The starting design is a nanobody modelled against glucose-1-phosphate thymidylyltransferase from Chloroflexota, with all three CDR loops resting on a largely helical patch. Structures and binding effects here are model predictions, and experiments might show otherwise.

Target: MFAPNDFFDLSNFEHRVIFEDPRVRNVWDVLKLIDDYLNAILEPQILGQVDPRAYLIGEQIYIAPGARVEAGAYITGPTYIGAGSVVRHGAYIRGKALVGQNCVVGHDTEVKNAIFLNDAKAGHFAYVGDSILGNKVNLGAGTKLANFKLRGTEIRLRIDGKIIPTGLRKFGAILGDDVSLGCNTVCNPGALVGPRSGAHALSLISGYHSAESLIKNQRT

Starting nanobody: QVQLQESGGGLVQAGGSLRLSCAASGRTSSIFRSGWFRQAPGKEREFVATILVVLGRIYYTDSVKGRFTISRDNAKNTVYLQMNSLKPDDTAVYYCAAETLLTKDYSNPELFDYWGQGTQVTVSS

In silico complex, binder last:
């Protein structure tokens, strides 16, 4: 029902095969495959520019040519940082991180179990857990993609009056290509935002939003 | 969803060379790993060489190291096996295989979900 191609142009994504796995029925199914995928492909290599004051913890870390890791960044594996991407001062990558080309994992941004497609930016104080950021996604400063319900139950999606079980207890957001979220946006667990959509600062995003949506604060 | 077609098999004298080709069609973007397996009469299918599509990591069974070279042409969705210095023990049906599951094991035939029909390679002394 929600195929990866409904959210992303995968033609230039180096790791597009993860989305083609037979276990992927809906786009969020990929979130269960990131760890397996990284373990299957990783050859630990540091080919980019890593400041000696960055912390690379463990052996399952790949830093591609042209990537940069600034002083004070903290990275645990399994983690893949693609060509031209930058991991800025104070970024905290907690593993199961698959970062594409020319991305920004910015100052004090925290990432775990997530995919950044190409040119995606989480530039300032973001939380990106159990999520997929499409090509050219921009997260305004302080954006949080909440990935866990208060009671810890399965995340279920309500779409067009139907309840869709995800099989996931942790699921942040799927943000399609060219989504731009204003500063201090919060996504509730399981948010699905179609490509070229936007949200104003301080928005609360829940559920499914089709392509080219403008999402506003829920004030009445 | 993936179809695989081998070519290039045949009869060759010991010490000779052959190049096998495997053209993939259909949903080729789903291929995670490609490779070659072989089966000699009365034996089980054995791993020969595999290549991981994303990073190009290559594995060979010990008996072919230094003699066989696997390669992939991404534009043509074709995998090759260059076989040099062939020995009678290399005589087998050679199968092209593809894995679409994201597994670490590069050599277990049970994890490869698509197969070609096979091409016979016969090495005479």
């Amino acid at each position: 029902m929600f195929a990866p191609n409904d959210f992303f142009d995968l033609s230039n994504f180096e790791h597009r095969v993860i989305f083609e796995d037979p276990r992927v029925r809906n786009v969020w199914d990929v979130l269960k495959l990131i760890d397996d995928y990284l373990n299957a492909i990783l050859e630990p290599q540091i080919l980019g520019q890593v400041d000696p004051r960055a912390y690379l913890i463990g052996e399952q870390i790949y830093i591609a040519p042209g990537a940069r890791v600034e002083a004070g960044a903290y990275i645990t594996g399994p983690t893949y940082i693609g060509a031209g991407s930058v991991v800025r001062h104070g970024a905290y990558i907690r593993g199961k991180a698959l970062v594409g080309q020319n991305c920004v994992v910015g100052h004090d941004t925290e990432v775990k179990n997530a995919i950044f497609l190409n040119d995606a930016k989480a530039g300032h104080f973001a939380y990106v857990g159990d999520s997929i950021l499409g090509n050219k996604v921009n997260l305004g400063a302080g954006t949080k993609l909440a990935n866990f319900k208060l009671r810890g139950t399965e995340i279920r999606l309500r779409i067009d009056g139907k309840i869709i079980p995800t099989g996931l207890r942790k699921f942040g957001a799927i943000l399609g290509d060219d989504v731009s979220l204003g500063c201090n946006t919060v996504c509730n667990p399981g948010a699905l935002v179609g490509p070229r959509s936007g949200a104003h600062a301080l928005s609360l995003i829940s559920g499914y939003h089709s392509a080219e949506s403008l999402i506003k604060n829920q004030r009445t | 969803q993936v179809q695989l077609q081998e070519s290039g098999g045949g009869l060759v004298q010991a010490g000779g060379s052959l190049r096998l080709s495997c053209a993939a069609s259909g949903r080729t973007s789903s291929i995670f790993r490609s490779g070659w397996f072989r089966q000699a009469p009365g034996k089980e299918r054995e791993f020969v060489a595999t290549i991981l599509v994303v990073l190009g990591r290559i594995y060979y069974t010990d008996s072919v190291k230094g003699r066989f070279t696997i390669s992939r042409d991404n534009a043509k969705n074709t995998v090759y096996l260059q076989m040099n210095s062939l020995k009678p023990d290399d005589t087998a049906v050679y199968y092209c295989a593809a894995e679409t599951l994201l597994t670490k094991d590069y050599s277990n035939p049970e994890l490869f979900d698509y197969w070609g029909q096979g091409t016979q390679v016969t090495v005479s002394s």

Numbering runs sequentially along each chain, without an antibody scheme. CDR1 meets target Glu20 and a hydrophobic surface formed by Val17, Tyr37, Ala40 and Ile41. CDR2 reaches target Ile41, Glu43 and Tyr80, while CDR3 covers target Ile18, Asp21, Pro22, Leu33 and Tyr37. Each trial alters the template, the best design so far, which begins as this nanobody.

Trial 1 makes L101P and K104R in CDR3, where Leu101 rests on target Pro22 and Lys104 grazes target Asn39 and Ala40. Is the effect on affinity enhancing, neutral or detrimental?

Prediction: Neutral, so the template stands. Arg104 forms a salt bridge with target Asp36, and binder Leu102 gains a backbone hydrogen bond to target Arg23. However, Pro101 makes only light contact, and binder Arg57 loses its hydrogen bond to the target's Ile41 backbone. Gains and losses may cancel.

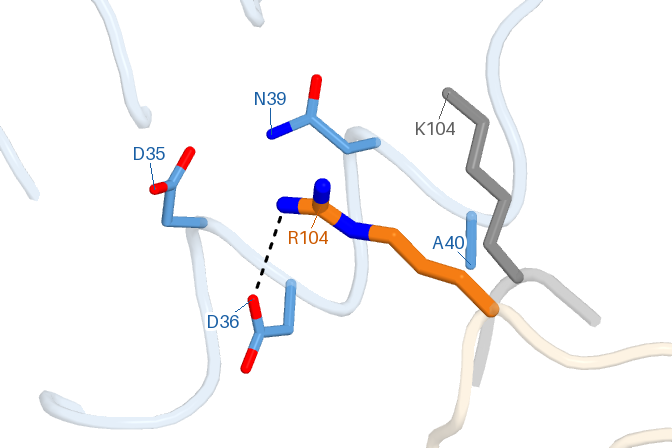
K104R near target Asp36, Asn39 and Ala40, with the old side chain gray, the new one orange and target residues blue. Only one of the repeated predictions is pictured each time, with dashes for its possible hydrogen bonds; some don't hold up in repeat predictions, and the text doesn't count them.

Trial 2 makes V54R and T103R. Val54 in CDR2 skims target Glu14, His15, Val17 and Tyr37, and Thr103 in CDR3 skims target Ala40. Is this variant likely to gain or lose affinity?

Prediction: Likely to lose a great deal, and both changes are dropped. Arg54 lies against target Arg16, Arg103 adds no contact, and binder Leu102 leaves target Leu33. Repulsion between the neighbouring positive charges is a plausible cause, though neither change is tested alone.

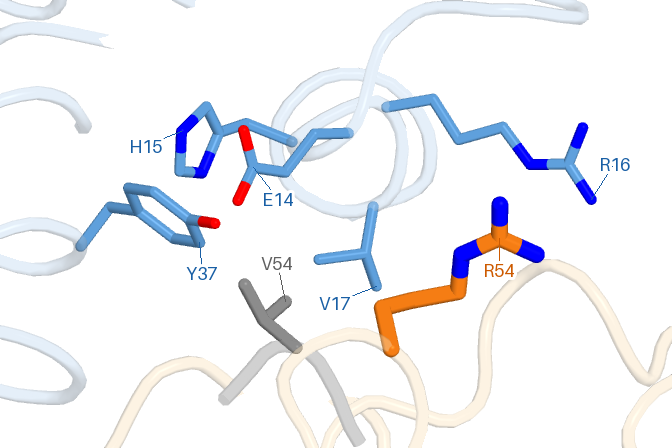
V54R beside target Glu14, His15, Arg16, Val17 and Tyr37.

Trial 3 makes L55E and T100Y. Leu55 in CDR2 sits against target Tyr80, and Thr100 in CDR3 against target Pro22. Does the pair help or hurt binding?

Prediction: It hurts badly, and the template stays. The model finds no reliable placement for the binder, so no new contacts can be read. A charge on a greasy surface or a bulky ring beside the proline could be responsible.

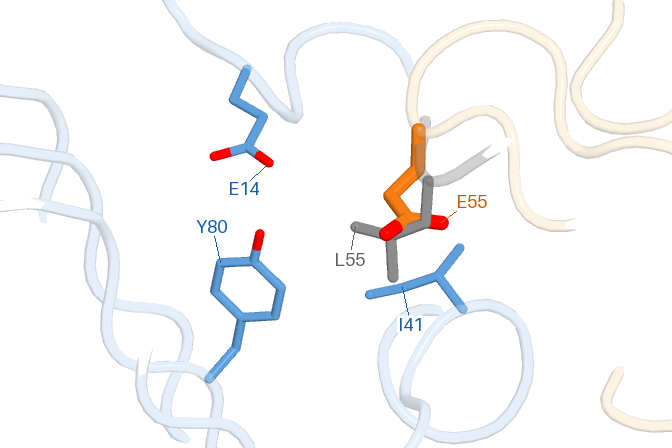
L55E with target Glu14, Ile41 and Tyr80.

Trial 4 makes R27F in CDR1, where Arg27 forms a salt bridge with target Glu20. What is the call: keep, cut or indifferent?

Prediction: Cut; binding worsens. Phe27 finds no lasting contact, and binder Arg57 loses its bond to the target's Ile41 backbone. Binder Ser30 gains a hydrogen bond to target Glu20 and contact with Val17, apparently too little to replace a charged partner for the glutamate.

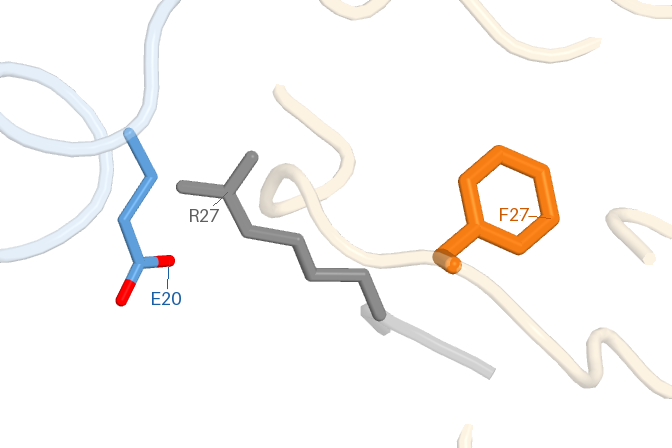
R27F near target Glu20.

Trial 5 makes L102F in CDR3. Leu102 nestles among target Ile18, Asp21, Leu33 and Tyr37, and its backbone hydrogen-bonds to Asp21. Could you tell me whether this improves affinity?

Prediction: Yes, affinity improves, and Phe102 enters the template. The ring retains all four neighbours and adds target Val17, although the backbone bond disappears. Binder Tyr59 also gains a hydrogen bond to target Glu43. The larger aromatic side chain probably fills this mostly hydrophobic site better.

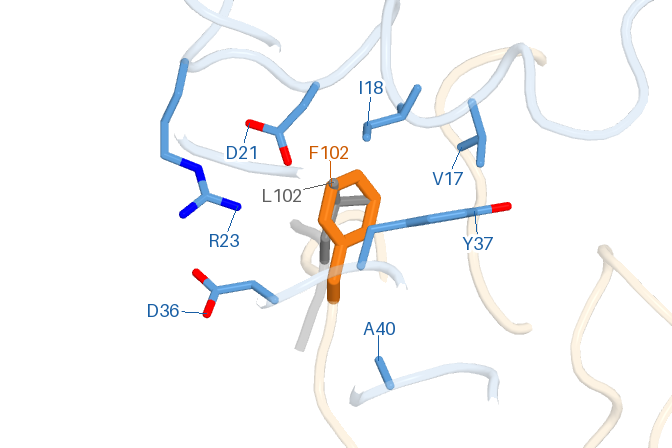
L102F among target Val17, Ile18, Asp21 and Tyr37.

Trial 6 makes L52F in CDR2, where Leu52 leans on target Ile41. How should the effect be classed: enhancing, neutral or detrimental?

Prediction: Detrimental, so Leu52 stays. Phe52 gives up Ile41 and only brushes target Ala40, while binder Phe102 slips off target Val17. The rigid ring seems to fit poorly where a branched aliphatic side chain sits comfortably.

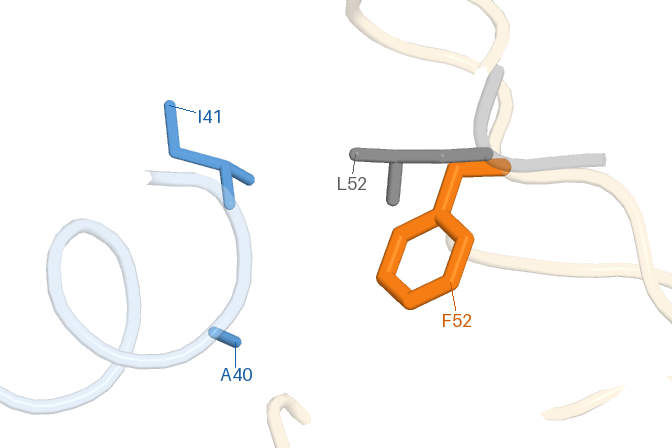
L52F beside target Ala40 and Ile41.

Trial 7 makes S29E and F102N. Ser29 in CDR1 hydrogen-bonds to target Glu20, and Phe102 contacts target Val17, Ile18, Asp21, Leu33 and Tyr37. Should this variant gain or lose affinity?

Prediction: Likely to lose heavily, and neither change is kept. No dependable bound arrangement emerges. Glu29 would bring a negative charge to Glu20, and Asn102 would leave a small polar group in a hydrophobic site. Either could be damaging.

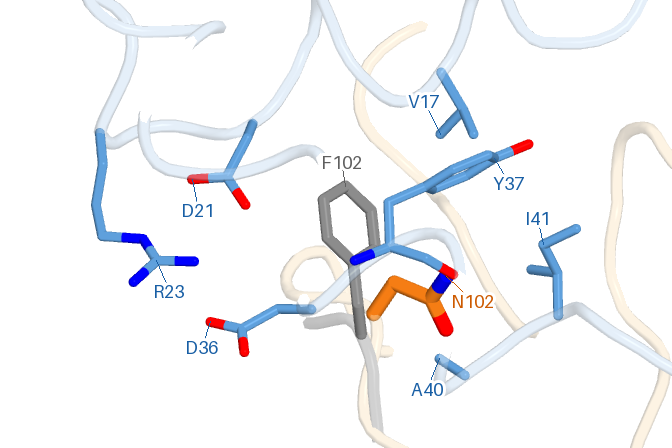
F102N with target Val17, Asp21, Tyr37 and Ile41.

Trial 8 makes T100I and T103P in CDR3. In the template, Thr100 lightly touches target Asp21 and Pro22, and Thr103 grazes target Ala40. Do these changes hurt or help?

Prediction: They hurt, and are set aside. Ile100 settles against Pro22 and Pro103 still grazes Ala40, but binder Phe102 loses target Val17. Proline restricts the backbone and may shift the loop, though its effect cannot be separated from that of the isoleucine.

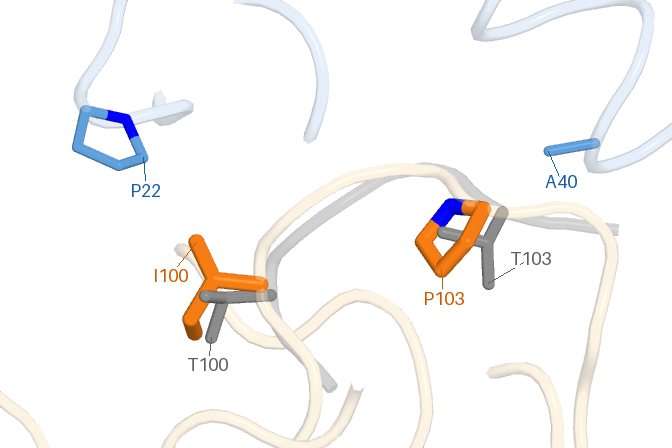
T100I and T103P near target Pro22 and Ala40.

Trial 9 makes V54A and E99Q. Val54 skims target Glu14, His15, Tyr37 and Ile41, while Glu99 in CDR3 has no consistent target contact. Keep, cut or indifferent?

Prediction: Keep; binding improves, and both join the template. Ala54 still touches lightly, and Gln99 makes no stable contact. Binder Leu55 trades target Tyr62 for Ile41, and binder Lys104 closes on target Ala40. A smaller residue may let CDR2 settle, or shedding a negative charge may suit this acidic patch.

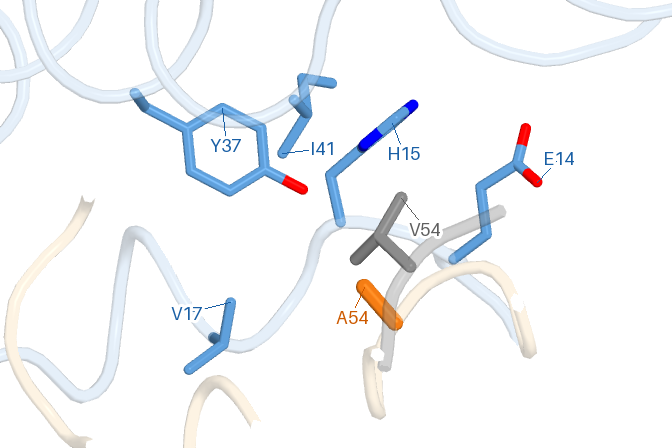
V54A near target Glu14, His15, Tyr37 and Ile41.

Trial 10 makes F32N and L55M. Phe32 in CDR1 lies on target Tyr37, Ala40 and Ile41, and Leu55 on target Glu14, His15, Ile41 and Tyr80. Would you say affinity improves?

Prediction: No, it drops sharply, and the template stays. Asn32 makes only faint contacts. Met55 touches target Ile41, Tyr62 and Tyr80 and forms a backbone hydrogen bond with Glu14, while binder Arg57 loses its bond to target Ile41. A polar amide on the hydrophobic surface is a reasonable suspect, but methionine may contribute.

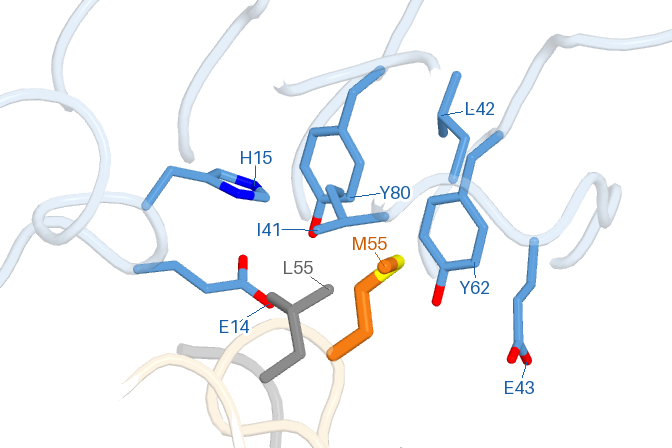
L55M among target Glu14, Ile41, Tyr62 and Tyr80.

Trial 11 makes F32Y and R57Y. Phe32 covers target Tyr37, Ala40 and Ile41. Arg57 in CDR2 forms a salt bridge with target Glu43 and a hydrogen bond to the Ile41 backbone. Is the pair enhancing, neutral or detrimental?

Prediction: Strongly detrimental, so both are discarded. Tyr32 touches target Val17 and Ile41 and hydrogen-bonds to the Ala40 backbone, but leaves Tyr37. Tyr57 stays against Glu43 with neither of arginine's polar links, which probably accounts for part of the loss.

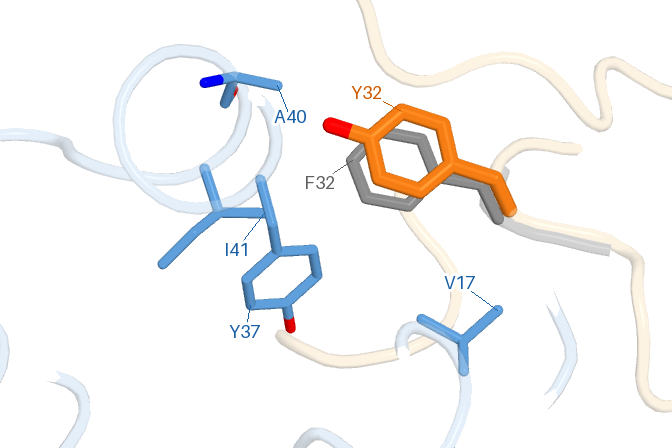
F32Y beside target Val17, Tyr37, Ala40 and Ile41.

Trial 12 makes F32L and D113E. Phe32 again starts against target Tyr37, Ala40 and Ile41, while Asp113 in CDR3 has no regular target partner. Is affinity likely to rise or fall?

Prediction: Likely to rise, and the template takes both changes. Leu32 touches the surface only lightly, and Glu113 has no steady partner. Binder Arg33 gains a hydrogen bond to the target's Ala40 backbone, binder Phe102 trades target Val17 for Asp36, and binder Lys104 loses a bond to the target's Leu42 backbone. Leucine may allow a better seating, but these mixed shifts do not clearly explain the gain.

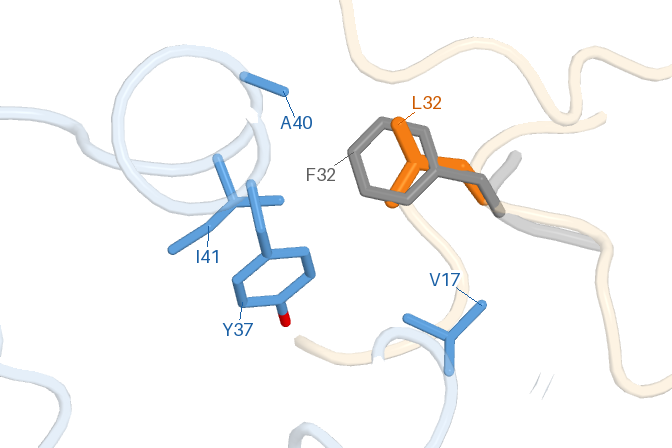
F32L beside target Val17, Tyr37, Ala40 and Ile41.

Trial 13 makes L55K, where Leu55 rests against target Glu14, Ile41 and Tyr80. Does it help or hurt binding?

Prediction: It hurts greatly, so Leu55 remains. Lys55 hydrogen-bonds to target Tyr62 and Tyr80 but leaves Glu14 and Ile41, and binder Arg57 loses its bond to the Ile41 backbone. The new bonds probably cannot repay the lost hydrophobic contact and the cost of partly burying a charge.

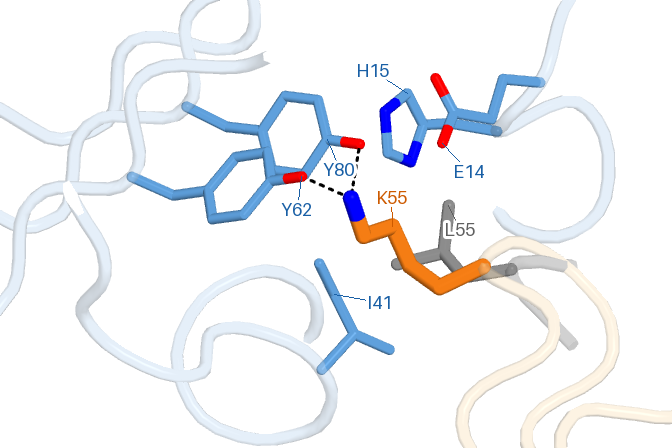
L55K among target Glu14, Ile41, Tyr62 and Tyr80.

Trial 14 makes R57M. Arg57 pairs with target Glu43 and hydrogen-bonds to the target's Ile41 backbone. Is this one to keep, cut or treat as indifferent?

Prediction: Cut; binding worsens. Met57 still lies against Glu43 but makes neither polar interaction. Together with the tyrosine variant, this suggests that the position needs arginine's charge and hydrogen-bond donors as well as its reach.

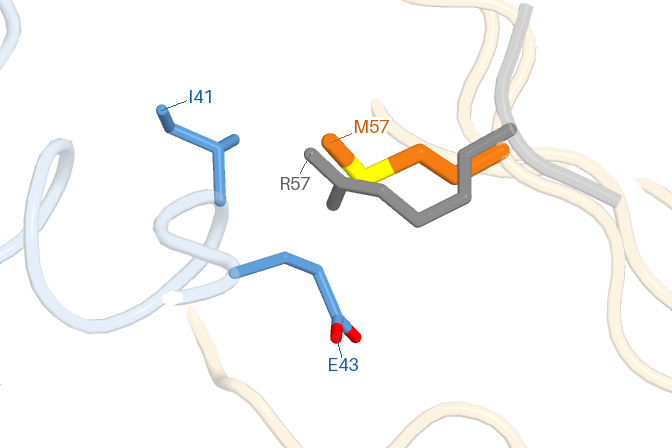
R57M near target Ile41 and Glu43.

The best design overall comes from trial 12 and carries F32L, V54A, E99Q, L102F and D113E. It is predicted to bind far better than the start, with a confidently modelled interface.

Final nanobody: QVQLQESGGGLVQAGGSLRLSCAASGRTSSILRSGWFRQAPGKEREFVATILVALGRIYYTDSVKGRFTISRDNAKNTVYLQMNSLKPDDTAVYYCAAQTLFTKDYSNPELFEYWGQGTQVTVSS

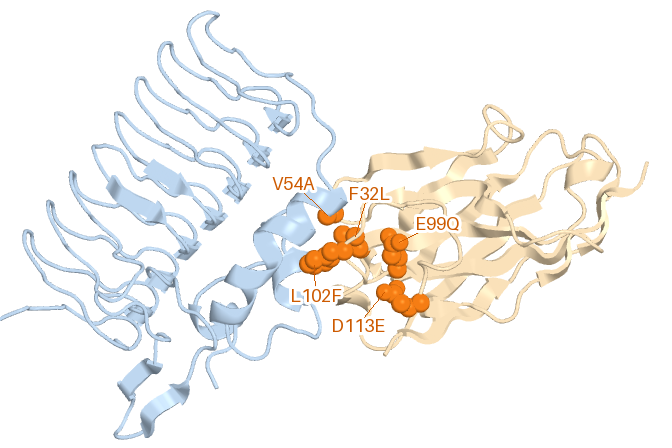
The whole final complex, with the target pale blue, the binder pale orange and side chains that differ from the start as orange spheres.

What does this target want from a binder? The predictions favor a hydrophobic centre with polar anchors around it. Binder Phe102 supplies an aromatic ring among target Ile18, Leu33 and Tyr37, while Leu52 and Leu55 supply aliphatic cover for target Ile41, with Leu55 also reaching Tyr80. Binder Arg57 pairs with target Glu43, Arg27 and Ser29 hydrogen-bond to target Glu20, and Arg33 bonds to the target's Ala40 backbone. Modest nonpolar residues appear to suit binder positions 32 and 54, though both arrive with a second change.

The predictions argue against replacing Arg27 or Arg57 with hydrophobic residues, placing a ring at binder position 52, or putting lysine at 55. Paired changes also suggest avoiding polar side chains at 32 and 102, and like charges beside target Arg16 or Glu20.